Designing a minibinder against an anti-sigma factor antagonist

The target is an anti-sigma factor antagonist from Sphingomonadales, or possibly one domain of that protein.

Target sequence: MSGGSLDWNSEHRDGARIVAPAGRVDEATATFFAESLAASVADGGRIVIDLAEIAYMSSRGLRGLTLAQRKASEAGARIVLARPNETMREILAISRYDMIFRVFETVEEALVDEA

The starting binder has 72 residues: SPFIPVSEKKMKRLVGLFEKKAKELGIKKLTINNTLDALIAVEDEYGLTSNDIFQLMRVVFDKYYDEIMANE

Here is the predicted structure of the unmutated complex.
């Protein structure tokens, strides 16, 4: 029936925005993911994407991350990633997105990253 | 690993499709963004599986790494 679902969660902490989507980023949800993320970066500052509840991300989901990165750069924002599970870590490694984005094991480490 | 290797023959074909698509899209210098555009266009046109597109991404980013990073 449904190809997947994605819940969107966001909070501010220590001068940064923490985005913690939950579910799958697949063909059914990738547009929602990309648009929600683009809206989250518009204010500038540090954005931490907490991947702990993301089970999987498709190629279009990865494209959404890159589009958000471009928008963040234009807005003076900086995106970092935290807490990928083993599947997400493999996806990031295969696609070389671990060379594009800084990836942290904890949200706390991502919040204090000095770039 | 959830992904399996693609044969060398198939991968050469897929990389060729990427290169042709990049030219068709008018890409002069590869960037992260336009490389992904071309990859997704190939995925859509040829109905690539998740395994195929992720393996193609790895090879394309490896092959064109120096150019992409120079244009970022």
């Amino acid at each position: 029936m449904s190809g997947g679902s994605l819940d969107w969660n966001s909070e501010h902490r220590d001068g940064a925005r923490i985005v913690a989507p939950a579910g799958r980023v697949d063909e059914a949800t990738a547009t929602f993911f990309a648009e929600s993320l683009a809206a989250s970066v518009a204010d500038g500052g540090r954005i931490v994407i907490d991947l702990a509840e993301i089970a999987y991300m498709s190629s279009r989901g990865l494209r959404g991350l890159t589009l958000a990165q471009r928008k963040a750069s234009e807005a003076g924002a900086r995106i970092v990633l935290a807490r990928p599970n083993e599947t997400m870590r493999e996806i990031l490694a295969i696609s070389r997105y671990d060379m594009i984005f800084r990836v942290f094991e904890t949200v706390e480490e991502a919040l204090v990253d000095e770039a | 690993s959830p992904f399996i290797p693609v044969s060398e023959k198939k991968m050469k074909r897929l990389v060729g499709l990427f290169e042709k698509k990049a030219k068709e899209l008018g890409i002069k210098k590869l960037t992260i963004n336009n490389t992904l555009d071309a990859l997704i266009a190939v995925e859509d046109e040829y109905g690539l599986t998740s395994n195929d597109i992720f393996q193609l991404m790895r090879v394309v980013f490896d092959k064109y790494y120096d150019e992409i990073m120079a244009n970022e």

The site on the target spans helices and adjoining loops. It includes nonpolar L62, I91, I94, M99 and I100, aromatic Y56 and Y97, polar S59 and T66, acidic E90, and the arginines R60, R63, R70 and R96. The binder faces it with its N-terminal loop and helices 2 and 3. Each variant is made from the best design so far and compared with it. All structures and changes in binding described here are computed predictions, not measurements.

1. In the binder's N-terminal loop, P2 rests against target E90. What does P2I do? Result: Predicted affinity rises sharply, and the replacement is carried forward. I2 makes a backbone hydrogen bond to target E90, while binder S1 loses its bond there and binder Q55 meets target I94. Proline has no backbone NH to donate, so restoring that group may explain the gain.

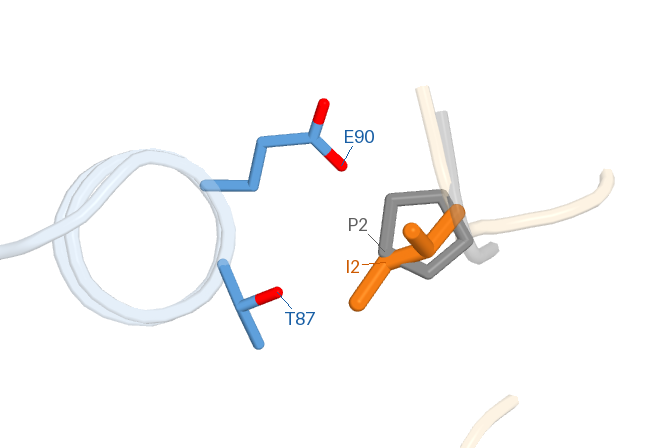
P2I near target T87 and E90, with the old side chain in gray, the new one in orange and target residues in blue. Only one of the repeated predictions is pictured each time, with dashes for its possible hydrogen bonds; the text counts only contacts that most of the models share.

2. Binder I32, on helix 2, lies against target T66 and I100. How does I32E fare? Result: The variant ranks lower. E32 keeps both neighbors and adds target Y97, although binder Q55 leaves target I94. The likely cost is placing a charge in largely nonpolar surroundings.

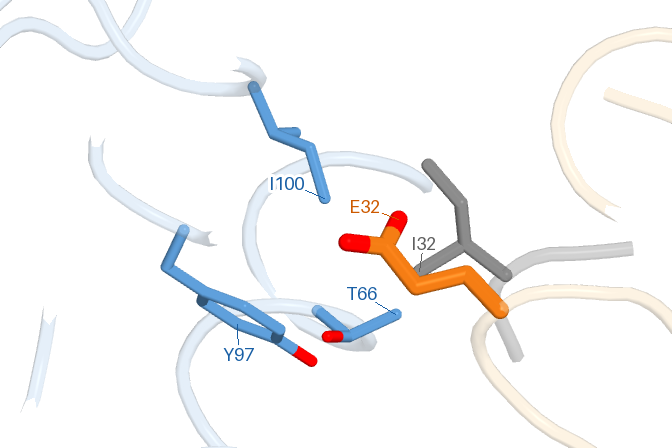
I32E beside target T66, Y97 and I100.

3. Binder I2 has a backbone hydrogen bond to target E90. What happens with I2E? Result: The modelled interaction gets weaker. E2 only grazes target Y56, T87 and E90, and the bond is gone. Repulsion between the two glutamates may push the loop away.

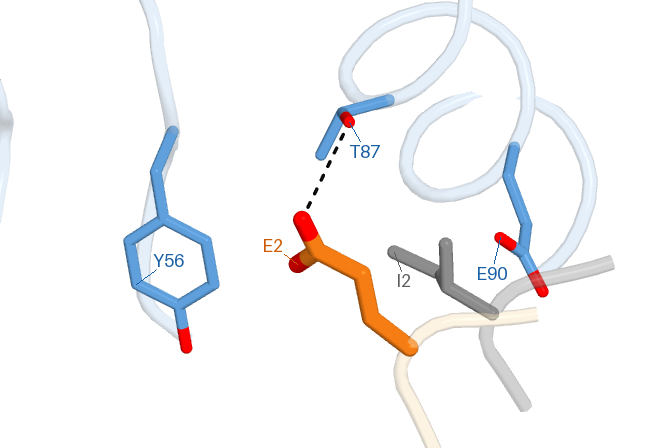
I2E with target Y56, T87 and E90.

4. On binder helix 3, S50 hydrogen-bonds to target Y56. Does S50L help or hurt? Result: It is expected to hurt. Leucine still touches the tyrosine, but its side chain cannot hydrogen-bond, which suggests that a small polar group is worth more here than nonpolar contact.

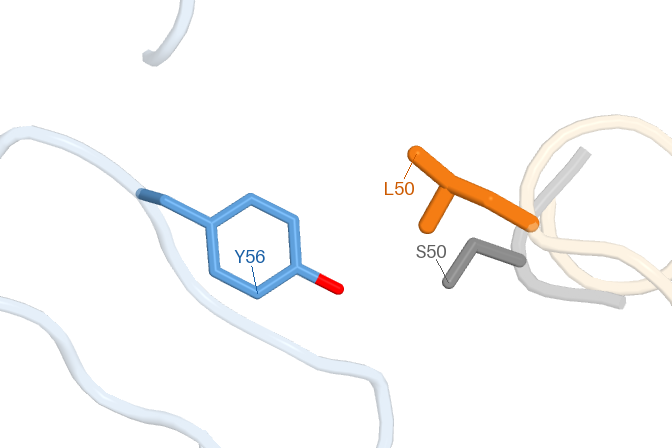
S50L next to target Y56.

5. Binder D44, on helix 2, forms a salt bridge with target R60. What follows from D44K? Result: Predicted affinity falls steeply. K44 finds no stable partner, and the binder takes a different pose. Reversing the charge probably turns attraction to the arginine into repulsion.

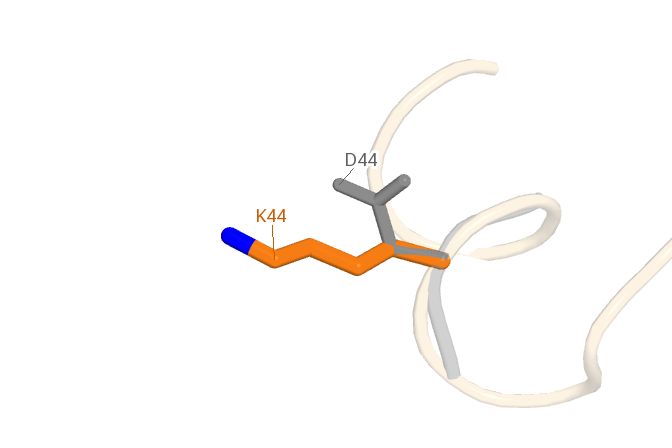
D44K, with the old binder overlaid on the new pose and no target residue near enough to draw.

6. On binder helix 3, M57 touches target L62 and S95, while binder R58 lies against target I94 and the like-charged R96. How does M57W/R58Q compare? Result: It ranks lower. W57 adds contact with target Y97, and Q58 makes a backbone hydrogen bond with target I94, but binder D37 loses its salt bridge to target R63. The bulky tryptophan may disturb helix 2, though the effects of the two replacements cannot be separated.

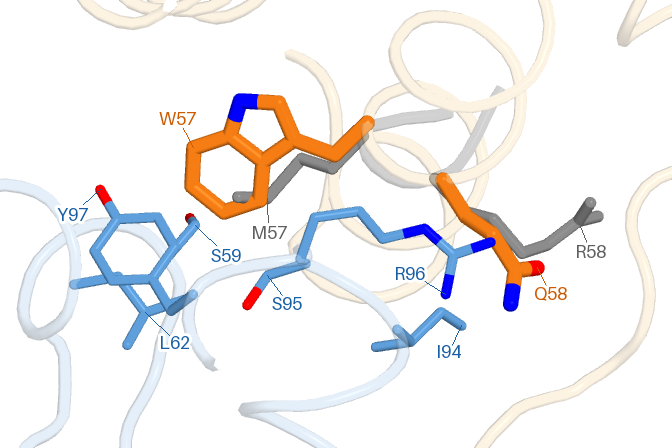
M57W/R58Q among target S59, L62, I94, S95, R96 and Y97.

7. Binder I53, also on helix 3, only brushes target S59. What does I53H bring? Result: The modelled interaction gets much weaker. H53 meets target R63 and hydrogen-bonds to target T66, but in a different binder pose. A polar ring may not fit the arrangement that isoleucine supports.

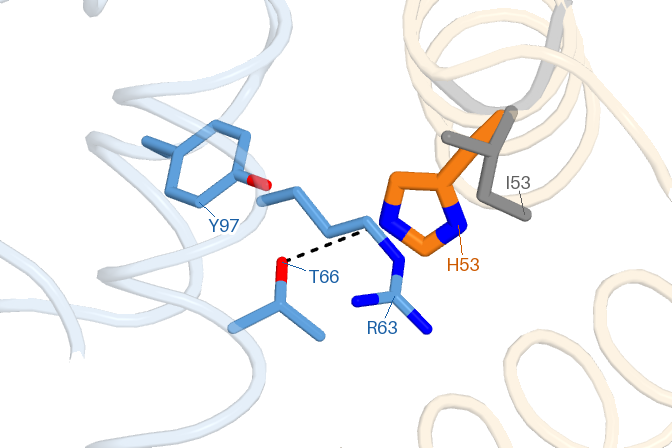
I53H near target R63, T66 and Y97, with the old binder overlaid on the new pose.

8. Binder E43, in helix 2, hydrogen-bonds to target S59. What is the effect of E43P? Result: The variant ranks far lower. P43 has no lasting target contact, and binder D37 switches its salt bridge from target R63 to R70. Proline removes the hydrogen-bonding side chain and probably distorts the helix too.

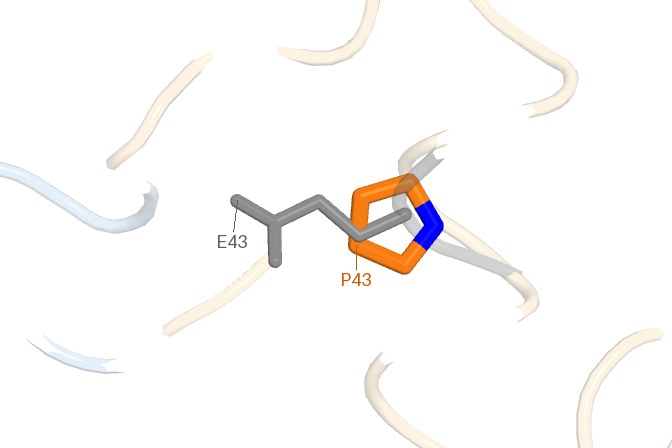
E43P, with the old binder superimposed on the new pose and no target residue within drawing range.

9. On helix 3, binder F61 leans on target R96, and binder D62 forms a salt bridge with that arginine. How does F61M/D62N fare? Result: The modelled interaction gets stronger, and both replacements are kept. M61 reaches target M99 as well as R96, and N62 holds target R96 through a hydrogen bond. Flexible methionine may fit this surface better while asparagine preserves a polar link, but neither can be credited alone.

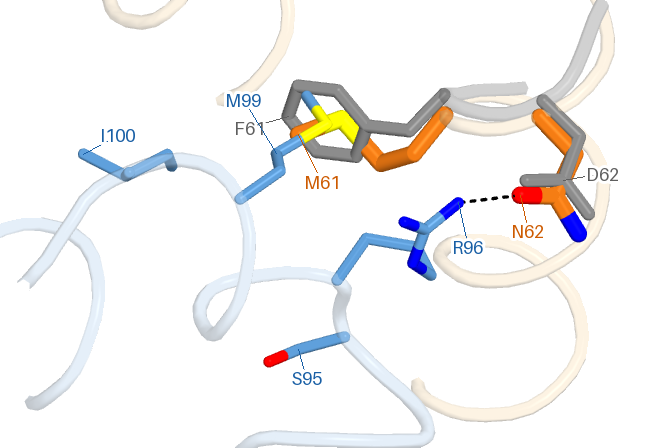
F61M/D62N with target S95, R96, M99 and I100.

10. Binder Q55, on helix 3, sits against target I94. What does Q55L do? Result: Predicted affinity falls a long way. L55 still touches target I94, while binder I32 and N33 lose contact with target T66. The local contacts do not explain so large a drop.

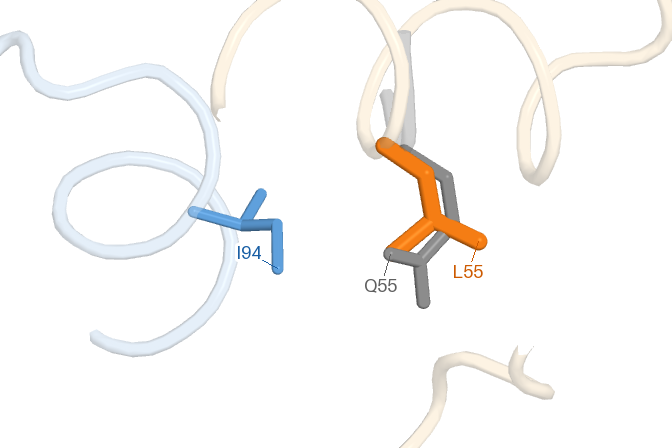
Q55L beside target I94.

11. Back in the loop, binder I2 holds target E90 through a backbone hydrogen bond. How does I2M compare? Result: It ranks about the same, so isoleucine stays. M2 keeps the bond and lies against target Y56, T87 and E90. Either nonpolar side chain seems to serve, provided the backbone bond survives.

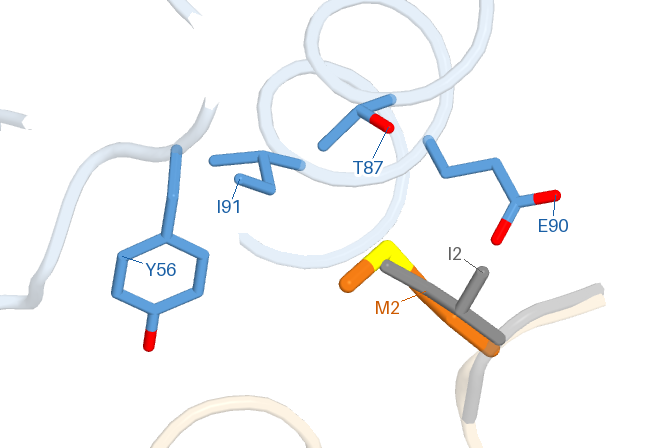
I2M among target Y56, T87, E90 and I91.

12. Binder R58 touches target I94, and their backbones share a hydrogen bond. What happens with R58V? Result: The replacement is expected to hurt greatly. V58 touches target S95 instead, the pose shifts, and the binder's loop loses contacts with target E90 and I91. Valine branches close to the backbone and suits helices poorly, which may upset the geometry of that bond.

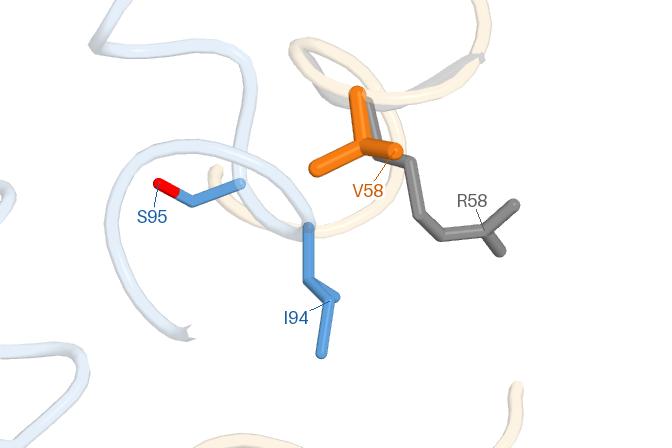
R58V near target I94 and S95, with the old binder overlaid on the new pose.

13. Binder I40, on helix 2, contacts target S59, R60 and R63. What does I40F change? Result: Predicted affinity rises, and this variant becomes the best design so far. F40 settles against target R63 alone. Binder I2 gains contact with target Y56 and I91, and binder N33 leaves target T66 while gaining a backbone hydrogen bond to target R70. An aromatic face is a plausible partner for arginine, though the other adjustments may contribute.

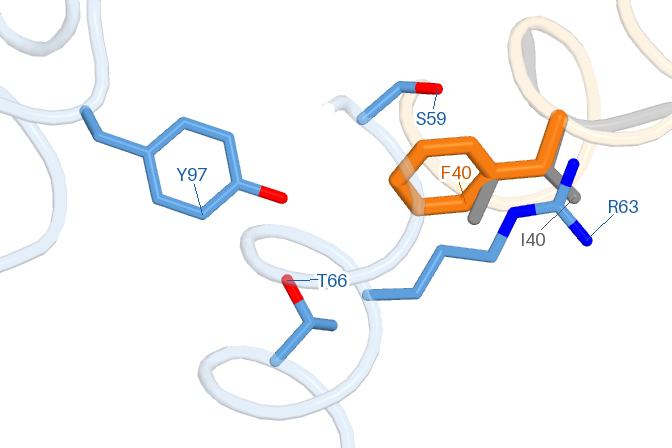
I40F near target S59, R63, T66 and Y97, with the old binder superimposed on the new pose.

14. Binder L36, on helix 2, nestles against target T66 and Y97. What comes of L36Y? Result: Predicted affinity is essentially unchanged, and leucine is retained. Y36 hydrogen-bonds to the backbone of target S95 and R96 and touches target Y97 and I100, while binder N33 loses a hydrogen bond to target R70. The gains and losses may cancel.

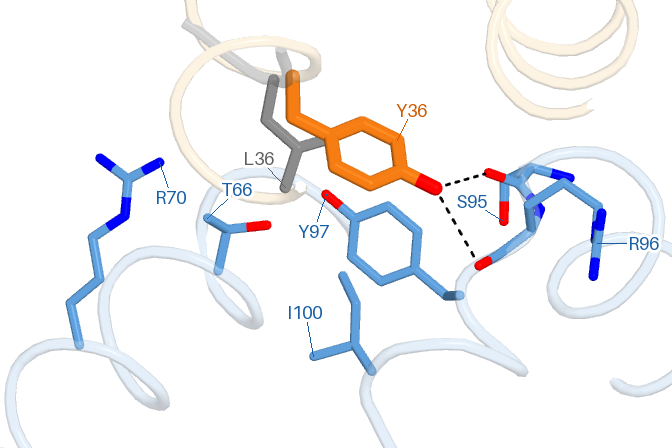
L36Y with target T66, R70, S95, R96, Y97 and I100.

15. Binder F40 rests on target R63, and binder F54, on helix 3, covers target S58, S59, L62, I91 and I94. How does F40W/F54D fare? Result: The modelled interaction gets far weaker. The pose shifts, W40 touches target R63 and T66, and D54 hydrogen-bonds to target Y56 and S59 but leaves the nonpolar residues. Losing that hydrophobic contact is the likeliest cause, although neither replacement is tested alone.

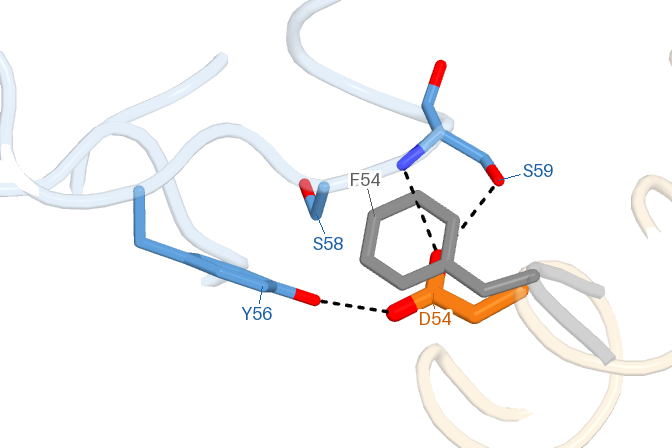
F54D near target Y56, S58 and S59, with the old binder overlaid on the new pose.

16. In the loop, binder F3 lies across target E90, I91 and I94, while on helix 3 binder N62 hydrogen-bonds to target R96. What does F3K/N62Q do? Result: The variant ranks lower. K3 forms a salt bridge with target E90 but gives up the isoleucines, and Q62 has no consistent partner. Either loss could account for the decline.

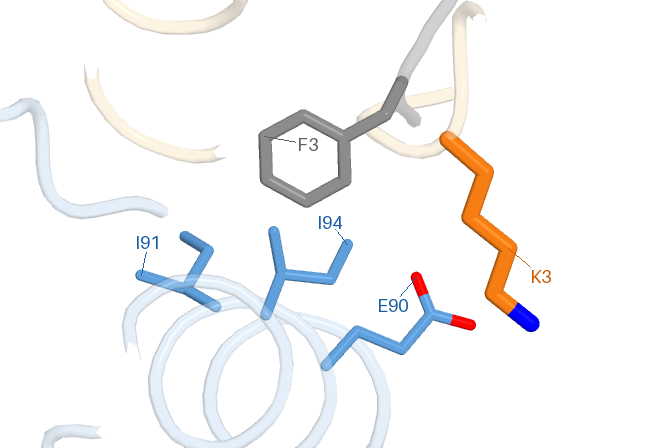
F3K beside target E90, I91 and I94.

17. Binder F3 contacts target E90, I91 and I94, and binder R58 touches target I94 and R96, with a backbone bond to the former. What about F3R/R58E? Result: Predicted affinity falls. R3 touches only target I94. E58 keeps the backbone bond but forms no salt bridge with target R96. The missing aromatic ring may be responsible, though this pair cannot establish that.

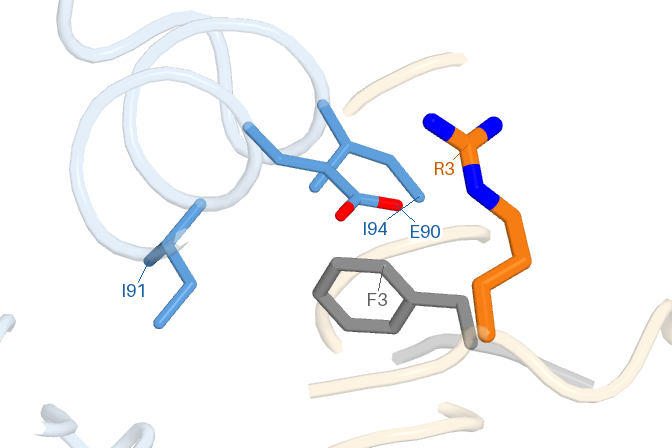
F3R, from the paired variant, with target E90, I91 and I94.

18. With binder F3 again starting against target E90, I91 and I94, what does F3R do alone? Result: The modelled interaction gets weaker. R3 makes only glancing contact with target E90, and binder F54 and Q55 both lose target I94. This replacement is enough to lower the ranking, probably because phenylalanine helps hold a hydrophobic cluster together.

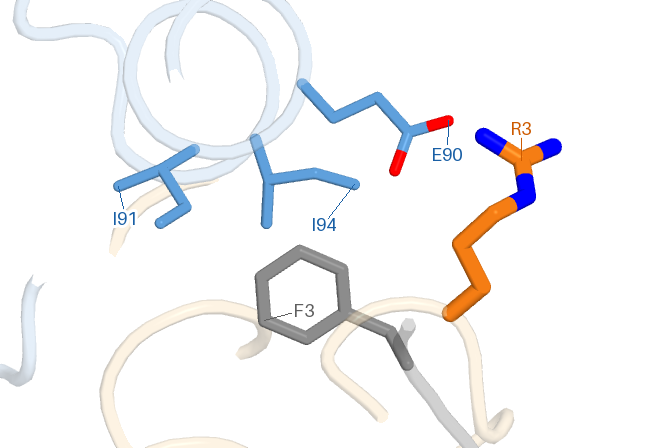
F3R as a single replacement, with target E90, I91 and I94.

The best design overall is variant 13, which carries P2I/I40F/F61M/D62N. It ranks far higher than the starting binder, and its interface is predicted with confidence.

Final sequence: SIFIPVSEKKMKRLVGLFEKKAKELGIKKLTINNTLDALFAVEDEYGLTSNDIFQLMRVVMNKYYDEIMANE

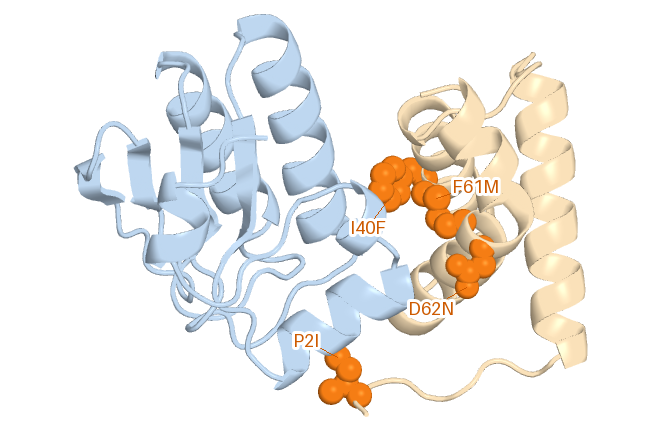
The whole final complex, with the target in pale blue, the binder in pale orange and side chains that differ from the start as orange spheres.

The predictions favor a binder that covers the target's nonpolar patch at L62, I91 and I94, using phenylalanine at binder positions 3 and 54. Beside it, they favor isoleucine or methionine at binder position 2, with a backbone hydrogen bond to target E90. Along helix 3, the preferred binder keeps a small hydrogen-bonding serine at 50, isoleucine at 53 and glutamine at 55. Its R58 shares a backbone bond with target I94, and its M61 and N62, favored as a pair, engage the region around target R96 and M99.

Helix 2 faces the target's arginines. Here the predictions favor phenylalanine at binder position 40 against target R63, with acidic binder residues D37, E43 and D44 forming salt bridges and a nonpolar side chain at binder position 32 near target I100.

The changes they disfavor in the binder are charges at positions 2, 3, 32 and probably 54, a positive charge at 44, proline at 43, histidine at 53, valine at 58, and leucine at 50 or 55. New contacts alone are a poor guide, since several variants gain a hydrogen bond or salt bridge and still rank lower, especially when the binder's pose moves.